Substitutions in a nanobody modelled against a fungal EthD domain protein

The starting design is a 114-residue nanobody (VHH) set against an EthD domain-containing protein from Pleosporales. All structures and outcomes here are computer predictions, not measurements. Residues are numbered sequentially along each chain, not by an antibody scheme.

Target: MTTTPAKPGVIVTVLYKRTPNLHFNLSYYLSHHFPLAKKLWEPHGMTDGYMVVPKPDSEFAYTVTMHWKDIQAWEEATGDQEEMAELTGDVKNFTNEMPVFVVGNVVS

Starting design: QVQLVESGGGLVQVGGSLRLSCVVSGSQFSVMRAGWYRQAPGKRREMVADIAGAGTTIYAGSVKGRFTISRDNAKKTSYLQMNNVKPEDTGVYYCRLALLSDYWGQGTQVTVSS

Modelled complex:
């Protein structure tokens, strides 16, 4: 019997579609936005985060996978108005597109 | 392309009730926080109530126990049930939808009369 690593209660996946109009500054994201998100969200219960560059033929140009303790942690973090204003104010510095969010309970 | 349309505002007597609705199009409503804010004459816009995607609510102290925020994710609609209204509840009520971007409705007037 293989043991499964400890799993989060919730996974949030952020998906940036590959479109002709997409502008995405990966260097800025990795050096500023991602560290900012980790700083603000880890105290609320974000346990891991992964920035992923899918293969070139994927529908998505970039994805971010975040592990959260539970749904309450995610909602507490995104309900902090000051922190969210800082995060949302930074989006224009790396992209011109809004992502798609997938928020789900982990069931296996 | 995201549109938020408020309805349900109007004149209501002190102690009465009113239900505001906000219908949303063009967004991932269910993952976003929905909120209601108000602006009274001569005052700054203030938060009234907020509801997370899974239903956790936050209320301003001045409305706690009198107002109830709710959402219907299938209909992409948020609601503000206003009970036992007071003169200080008069103002323009705005719905808000937020995650990485803020979206606001155009506002609906609520006037509390004696």
């Amino acid at each position: 019997m293989t043991t499964t690593p400890a799993k989060p209660g919730v996974i949030v996946t952020v998906l940036y579609k590959r479109t002709p109009n997409l502008h995405f500054n990966l260097s800025y994201y990795l050096s500023h936005h991602f560290p900012l998100a980790k700083k603000l969200w880890e105290p609320h219960g974000m346990t891991d985060g992964y920035m992923v560059v899918p293969k070139p033929d994927s529908e998505f140009a970039y994805t971010v996978t975040m592990h959260w303790k539970d749904i309450q942690a995610w909602e507490e973090a995104t309900g902090d108005q000051e922190e969210m204003a800082e995060l949302t104010g930074d989006v224009k510095n790396f992209t011109n597109e809004m992502p798609v969010f997938v928020v789900g309970n982990v069931v296996s | 392309q995201v549109q938020l349309v408020e309805s349900g505002g109007g004149l209501v007597q002190v102690g009465g009730s009113l239900r505001l609705s906000c219908v949303v199009s063009g967004s991932q409503f269910s993952v976003m926080r929905a909120g209601w804010y108000r602006q009274a004459p001569g005052k700054r816009r203030e938060m009234v109530a907020d509801i997370a995607g899974a239903g956790t609510t936050i209320y301003a102290g001045s409305v706690k126990g009198r107002f109830t925020i709710s959402r219907d994710n299938a209909k992409k609609t948020s609601y503000l049930q206003m009970n036992n209204v007071k003169p200080e509840d008069t103002g323009v009520y705005y719905c808000r939808l937020a995650l990485l971007s803020d979206y606001w409705g155009q506002g609906t007037q609520v006037t509390v009369s004696s």

The binder's CDR2 lies against the target helix bearing E75, which A52, A54 and T56 contact. In CDR1, Q28 and V31 meet the target strand at V100, F101 and V103, while R33 reaches E75 and G79. Framework Y37 hydrogen-bonds to target Q81. In CDR3, L99, L100 and S101 together cover target W74, T78, T88, M98, P99 and F101. Each variant is made from the template, the best design so far, and compared with it.

Problem. Binder A54 hydrogen-bonds through its backbone to target E75. What does A54W do?

Solution. The variant is predicted to bind much more weakly, and no reliable pose emerges. CDR2, as arranged in this template, may be unable to accommodate the large ring.

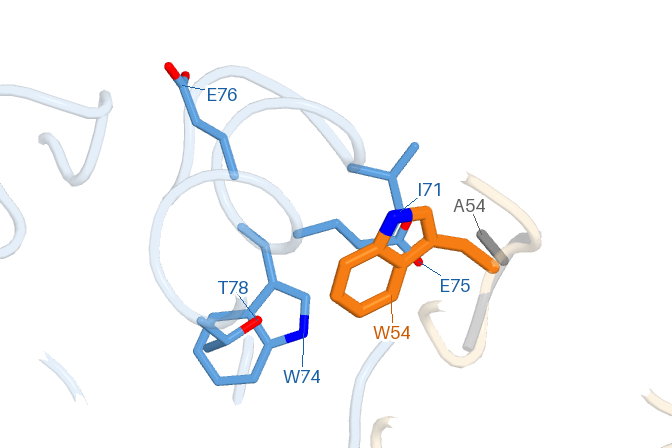
A54W laid onto the template's pose near target I71, W74 and E75, with the old side chain gray, the new one orange and target residues blue. These views use one predicted model apiece and draw its polar contacts as dashes; the text follows the consensus of the predictions, so the two can differ.

Problem. Binder T56 hydrogen-bonds to target E75. How does T56R compare?

Solution. The prediction is essentially unchanged, so the template stays. Arginine forms a salt bridge with target E76, perhaps just trading one polar contact for another of similar worth.

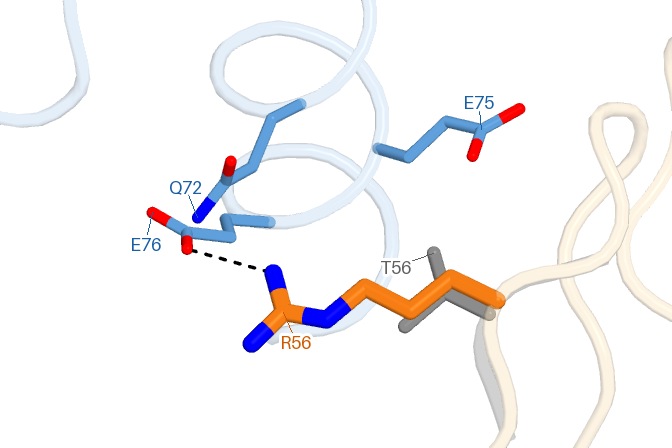
T56R with target Q72, E75 and E76.

Problem. Binder Y103, in CDR3, only grazes target M98. What follows from Y103G?

Solution. It is computed to be unfavorable, with an uncertain pose. So slight a contact hardly explains this; the tyrosine may support CDR3 itself.

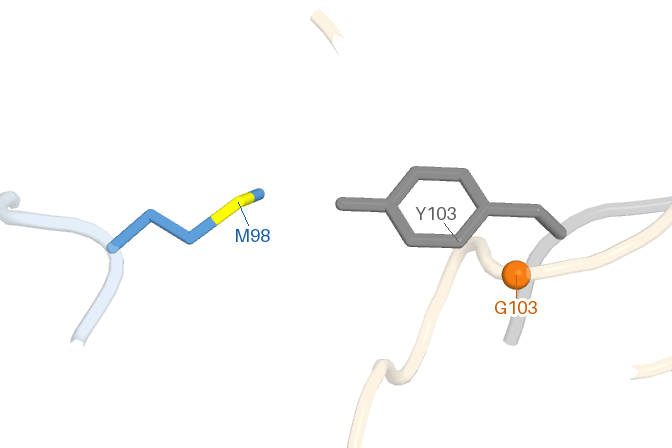
Y103G beside target M98.

Problem. Binder S101 rests against target M98. What is expected of S101M?

Solution. It is expected to enhance affinity and becomes the template. Methionine keeps target M98 and adds P99 and F101, although binder L100 lets go of P99. A longer, flexible, nonpolar side chain probably covers this hydrophobic patch better than serine.

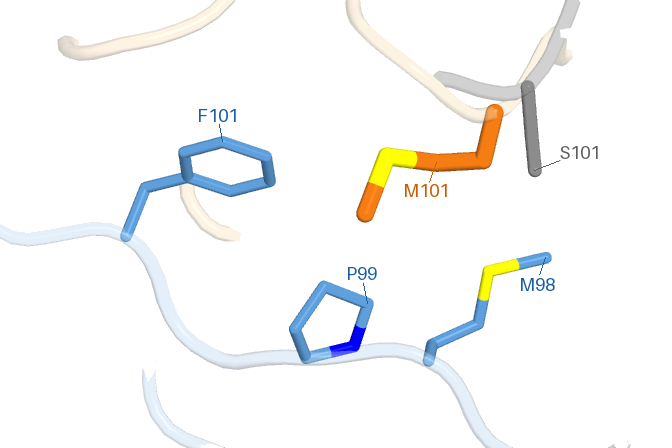
S101M with target M98, P99 and F101.

Problem. Binder G53 skims target E75, and binder L100 lies against target F101. How does G53Y+L100V fare?

Solution. It comes out far behind in the prediction, without a dependable pose. Tyrosine could crowd CDR2 and valine could have too little reach, but their effects cannot be separated.

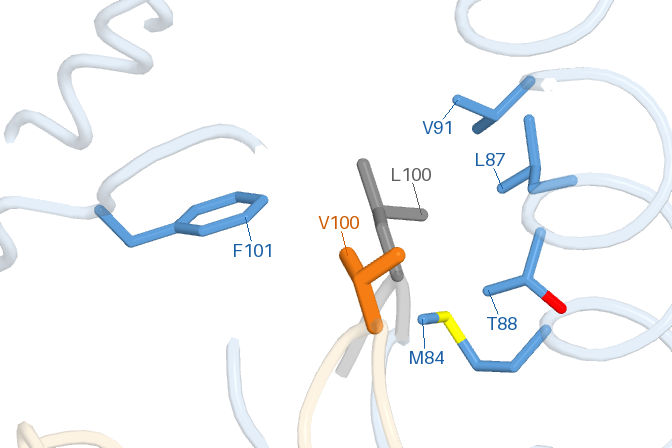
L100V with target M84, L87, T88, V91 and F101.

Problem. What happens with G53D, at the same binder glycine beside target E75?

Solution. The calculation disfavors it. Aspartate puts a negative charge close to target E75, and repulsion likely outweighs a new contact between binder Y103 and target M98.

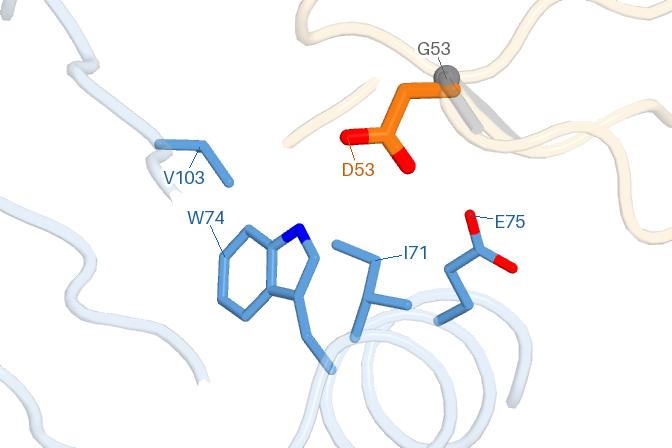
G53D with target I71, W74, E75 and V103.

Problem. Binder Q28 touches target V100 and hydrogen-bonds to the F101 backbone. What is the effect of Q28R?

Solution. Much weaker binding is predicted, and the model cannot place the binder with confidence. Glutamine's neutral amide may suit the target's strand better than a longer, charged group.

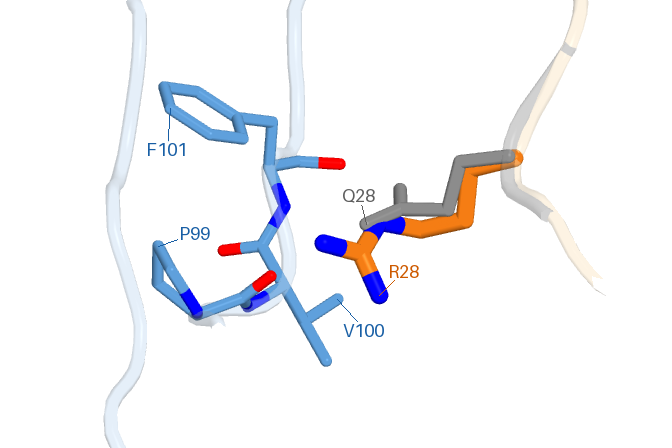
Q28R laid onto the template's pose by target P99, V100 and F101.

Problem. Binder A54 bonds to target E75 through its backbone, and binder L100 contacts target F101. What about A54L+L100F?

Solution. The pair is computed to be strongly unfavorable and yields no trustworthy pose. Both substitutions add bulk, and either could be a poor fit here.

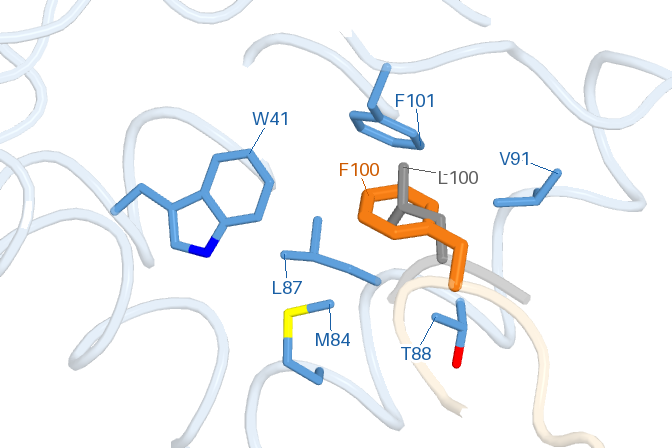
L100F among target W41, M84, L87, T88, V91 and F101.

Problem. In this template, binder G53 and T56 each lightly touch target E75. What does G53Y+T56G do?

Solution. It is expected to reduce affinity sharply, and the pose is unresolved. Every replacement of G53 has fallen behind, suggesting that the loop needs glycine there, though this tyrosine is never tested alone.

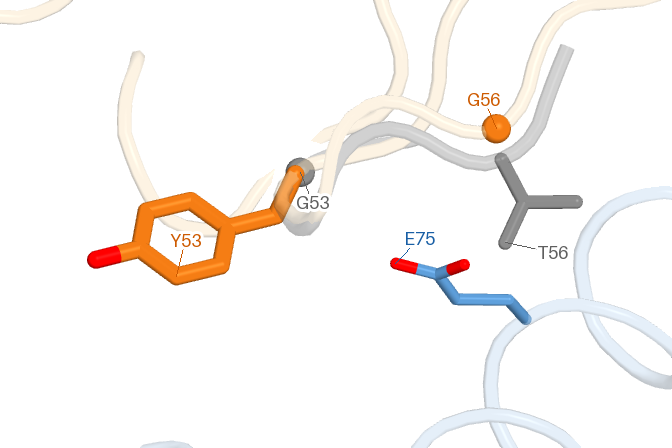
G53Y+T56G beside target E75.

Problem. Binder A52 sits against target E75. How does A52L compare?

Solution. The calculation strongly disfavors it and finds no convincing pose. Space beside the helix is probably too tight for leucine.

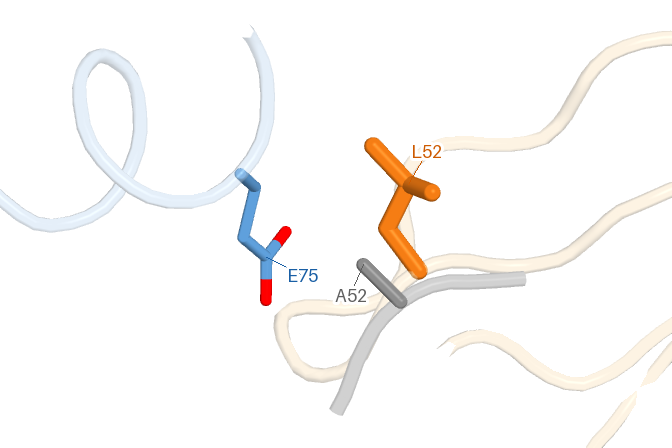
A52L beside target E75.

Problem. Binder L100 contacts target F101. What follows from L100P?

Solution. The variant is predicted to bind more weakly. Proline keeps target F101 and adds M84, and binder M101 gains T88. However, binder L99 loses target W74 and T78, and binder Q28 loses its bond to the F101 backbone. Proline's rigid backbone may shift CDR3 at its neighbors' expense.

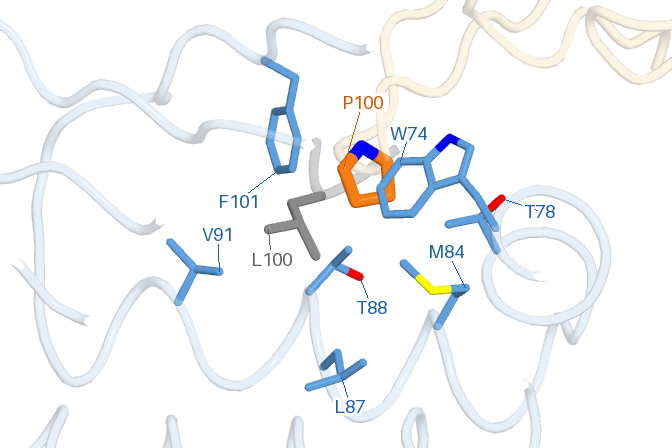
L100P with target W74, T78, M84, T88 and F101.

Problem. Binder G55 has only a glancing contact with target E75. What is expected of G55S?

Solution. It falls far behind in the prediction, with no reliable pose. The contacts do not explain this, but the turn may need a backbone shape that glycine adopts most easily.

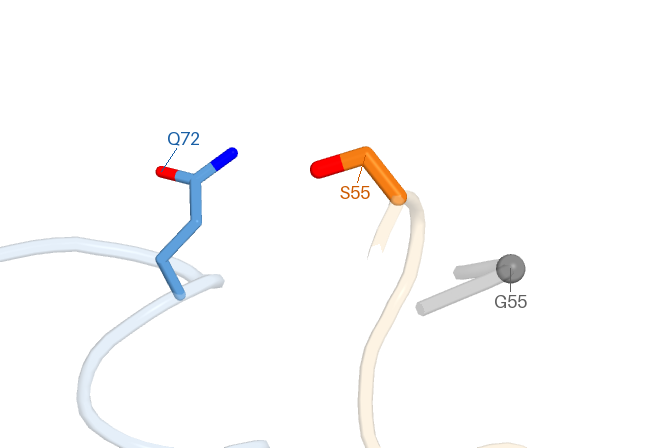
G55S laid onto the template's pose near target Q72.

Problem. Binder A54 has its backbone bond to target E75, and binder L100 leans on target F101. How does A54V+L100K fare?

Solution. Affinity is expected to drop steeply, and the pose is uncertain. Branched valine may strain CDR2, or lysine may bring charge into nonpolar surroundings; neither is isolated.

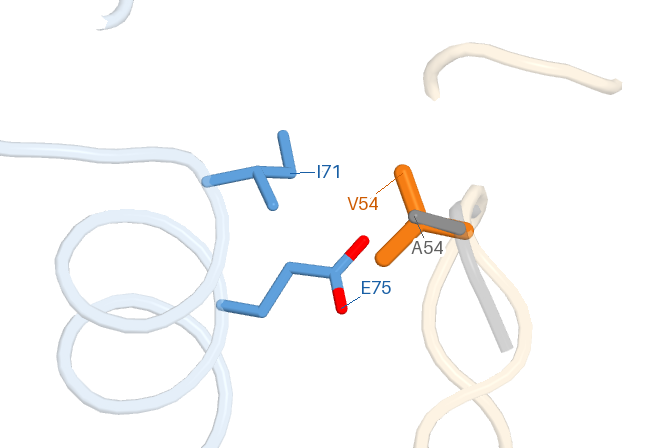
A54V laid onto the template's pose near target I71 and E75.

Problem. Binder A52 lies against target E75. What does A52G do?

Solution. This variant is predicted to bind much more tightly and becomes the template. Glycine itself hardly touches E75, but binder A54 now reaches target I71, R33 hydrogen-bonds to target T78, and Q28 bonds to the target's P99 backbone. Removing the methyl group probably lets the binder settle closer, consistent with the result for leucine.

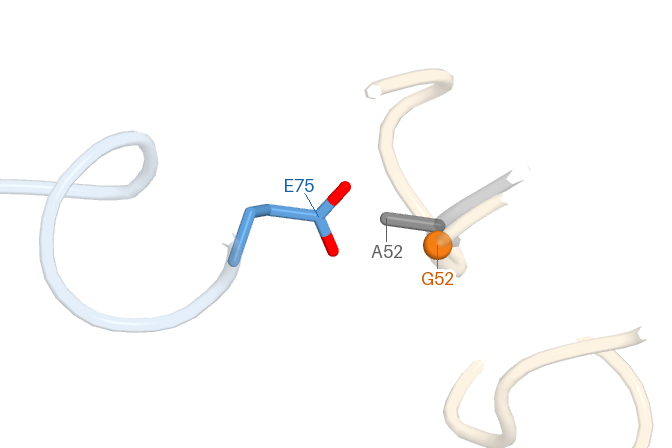
A52G beside target E75.

Problem. Binder R33 hydrogen-bonds to target T78 and the E75 backbone and lies along T78 and G79; binder I58 also touches G79. What is the effect of R33Q+I58L?

Solution. It is computed to be highly unfavorable, leaving no dependable pose. Losing arginine's reach and charge beside an acidic helix is a plausible cause, though I58L may contribute.

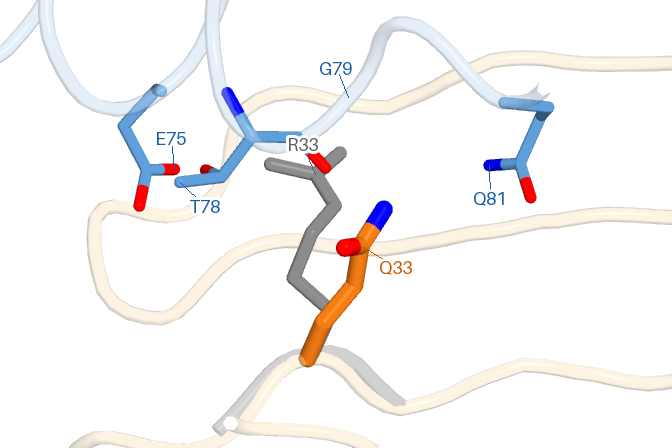
R33Q laid onto the template's pose by target E75, T78, G79 and Q81.

Problem. Binder A54 now touches target I71 and E75, binder T56 touches and hydrogen-bonds to E75, and both bond to E75 through their backbones. How does A54W+T56R compare?

Solution. The pair is favored by the calculation and becomes the template. Tryptophan spreads across target I71, W74, E75 and V103, arginine lies along E75 and E76, and both backbone bonds survive. Binder R33 gains a salt bridge with E75, while V31 loses target V103.

In the starting design, A54W alone was strongly disfavored and T56R was neutral. G52 may have made room for the ring, but M101 is also new since then, and neither member of the pair is tested alone in this setting.

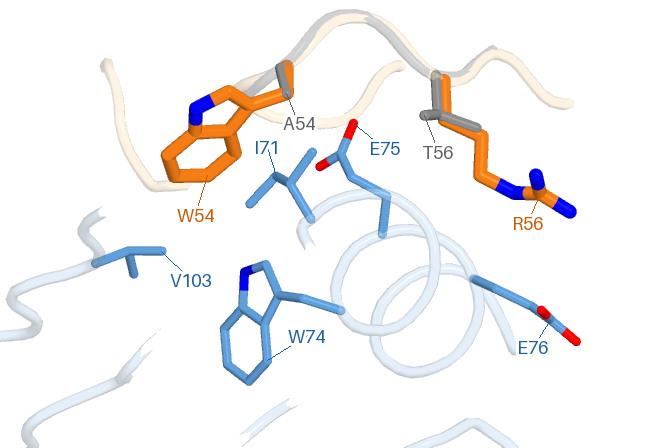
A54W+T56R with target I71, W74, E75, E76 and V103.

Problem. Binder W54 covers target I71, W74, E75 and V103 and keeps a backbone bond to E75. What follows from W54K?

Solution. The prediction puts it far behind, with no credible pose. Although target E75 is acidic, lysine probably cannot replace a broad ring on this largely nonpolar patch.

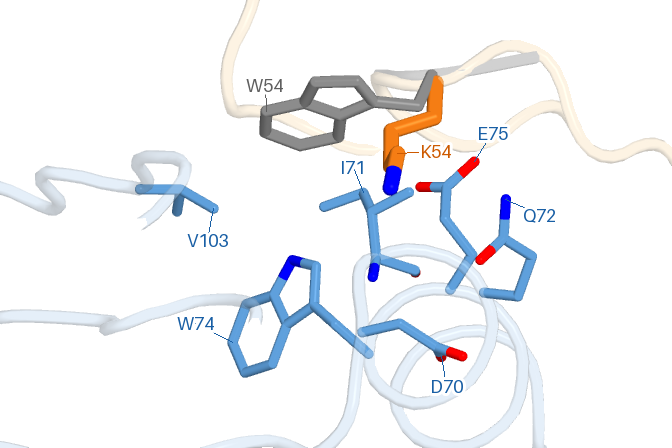
W54K laid onto the template's pose near target I71, W74, E75 and V103.

Problem. Binder W54 covers that same patch, and binder M101 touches target M98, P99 and F101. What is expected of W54F+M101Y?

Solution. Much weaker binding is predicted. Phenylalanine retains tryptophan's contacts. Tyrosine keeps target M98 and P99, adds V91 and E97, and bonds to the E97 backbone, but leaves F101. Binder V31 gains target V103 and binder M32 gains M98, while R33 loses its salt bridge. The lost contacts or the smaller ring may matter more than the additions, but neither substitution can be singled out.

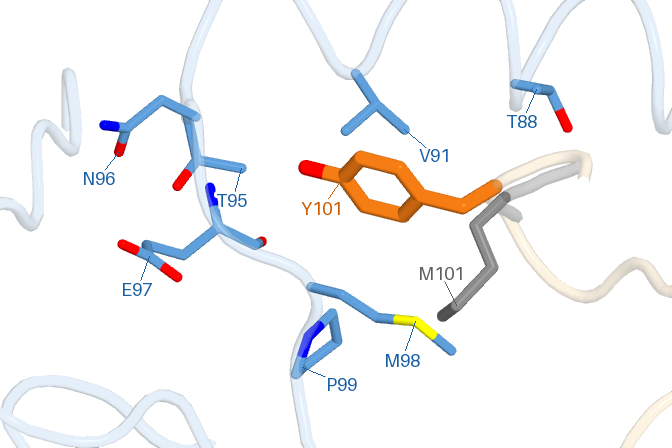
M101Y with target V91, E97, M98 and P99.

Problem. Binder L99 contacts target W74, T78 and F101, and binder L100 contacts M84, L87 and F101. How does L99M+L100D fare?

Solution. The calculation heavily disfavors it and settles on no clear pose. Burying aspartate among nonpolar residues is a likely cost, though methionine's share is unknown.

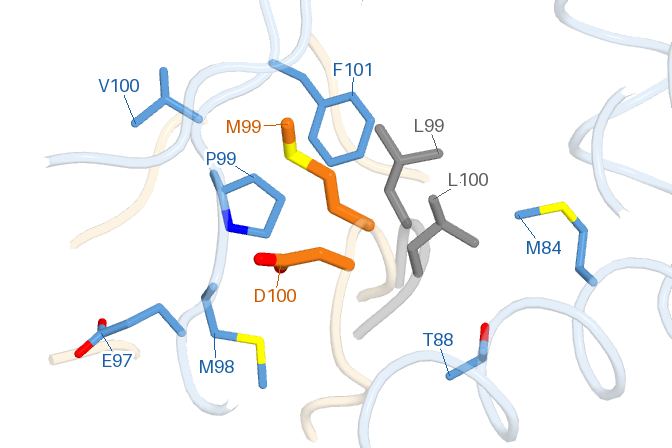
L99M+L100D laid onto the template's pose near target M84, T88, P99 and F101.

The best design overall carries A52G+A54W+T56R+S101M. It is predicted to bind much more tightly than the starting design, with a confidently modelled interface.

Final design: QVQLVESGGGLVQVGGSLRLSCVVSGSQFSVMRAGWYRQAPGKRREMVADIGGWGRTIYAGSVKGRFTISRDNAKKTSYLQMNNVKPEDTGVYYCRLALLMDYWGQGTQVTVSS

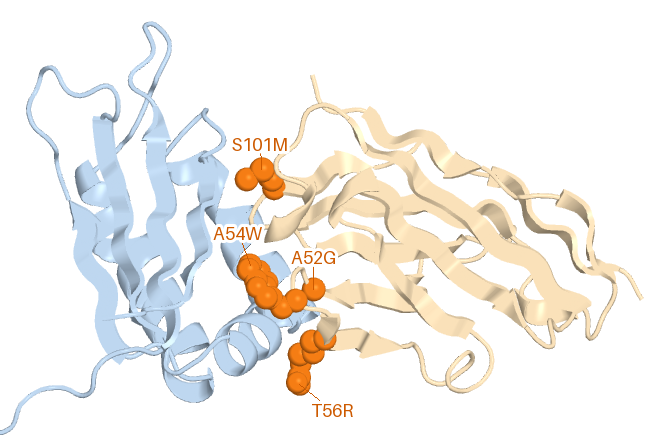
The final complex, with the target pale blue, the binder pale orange and the side chains that differ from the start as orange spheres.

Against this target, the predictions favor a CDR2 that fits closely around target E75 and bonds to it through the backbone of binder residues 53 to 56. That means glycine at 52, 53 and 55. In that setting they favor tryptophan at 54, over target I71, W74 and V103, together with arginine at 56, beside E75 and E76.

They also favor nonpolar CDR3 side chains around target F101: leucine at binder positions 99 and 100 and methionine at 101, with Y103 retained. The modelled polar anchors are binder Q28 on the target's P99 and F101 backbone, R33 on E75 and T78, and Y37 and R96 on Q81, although those last two binder residues are never varied.

The calculations argue against bulk at binder position 52, negative charge near target E75, lysine at 54, arginine at 28 and proline at 100. Charged residues at 100 are also suspect, though seen only in paired substitutions. A side chain disfavored in one template can still belong to a favored design once its neighbors change.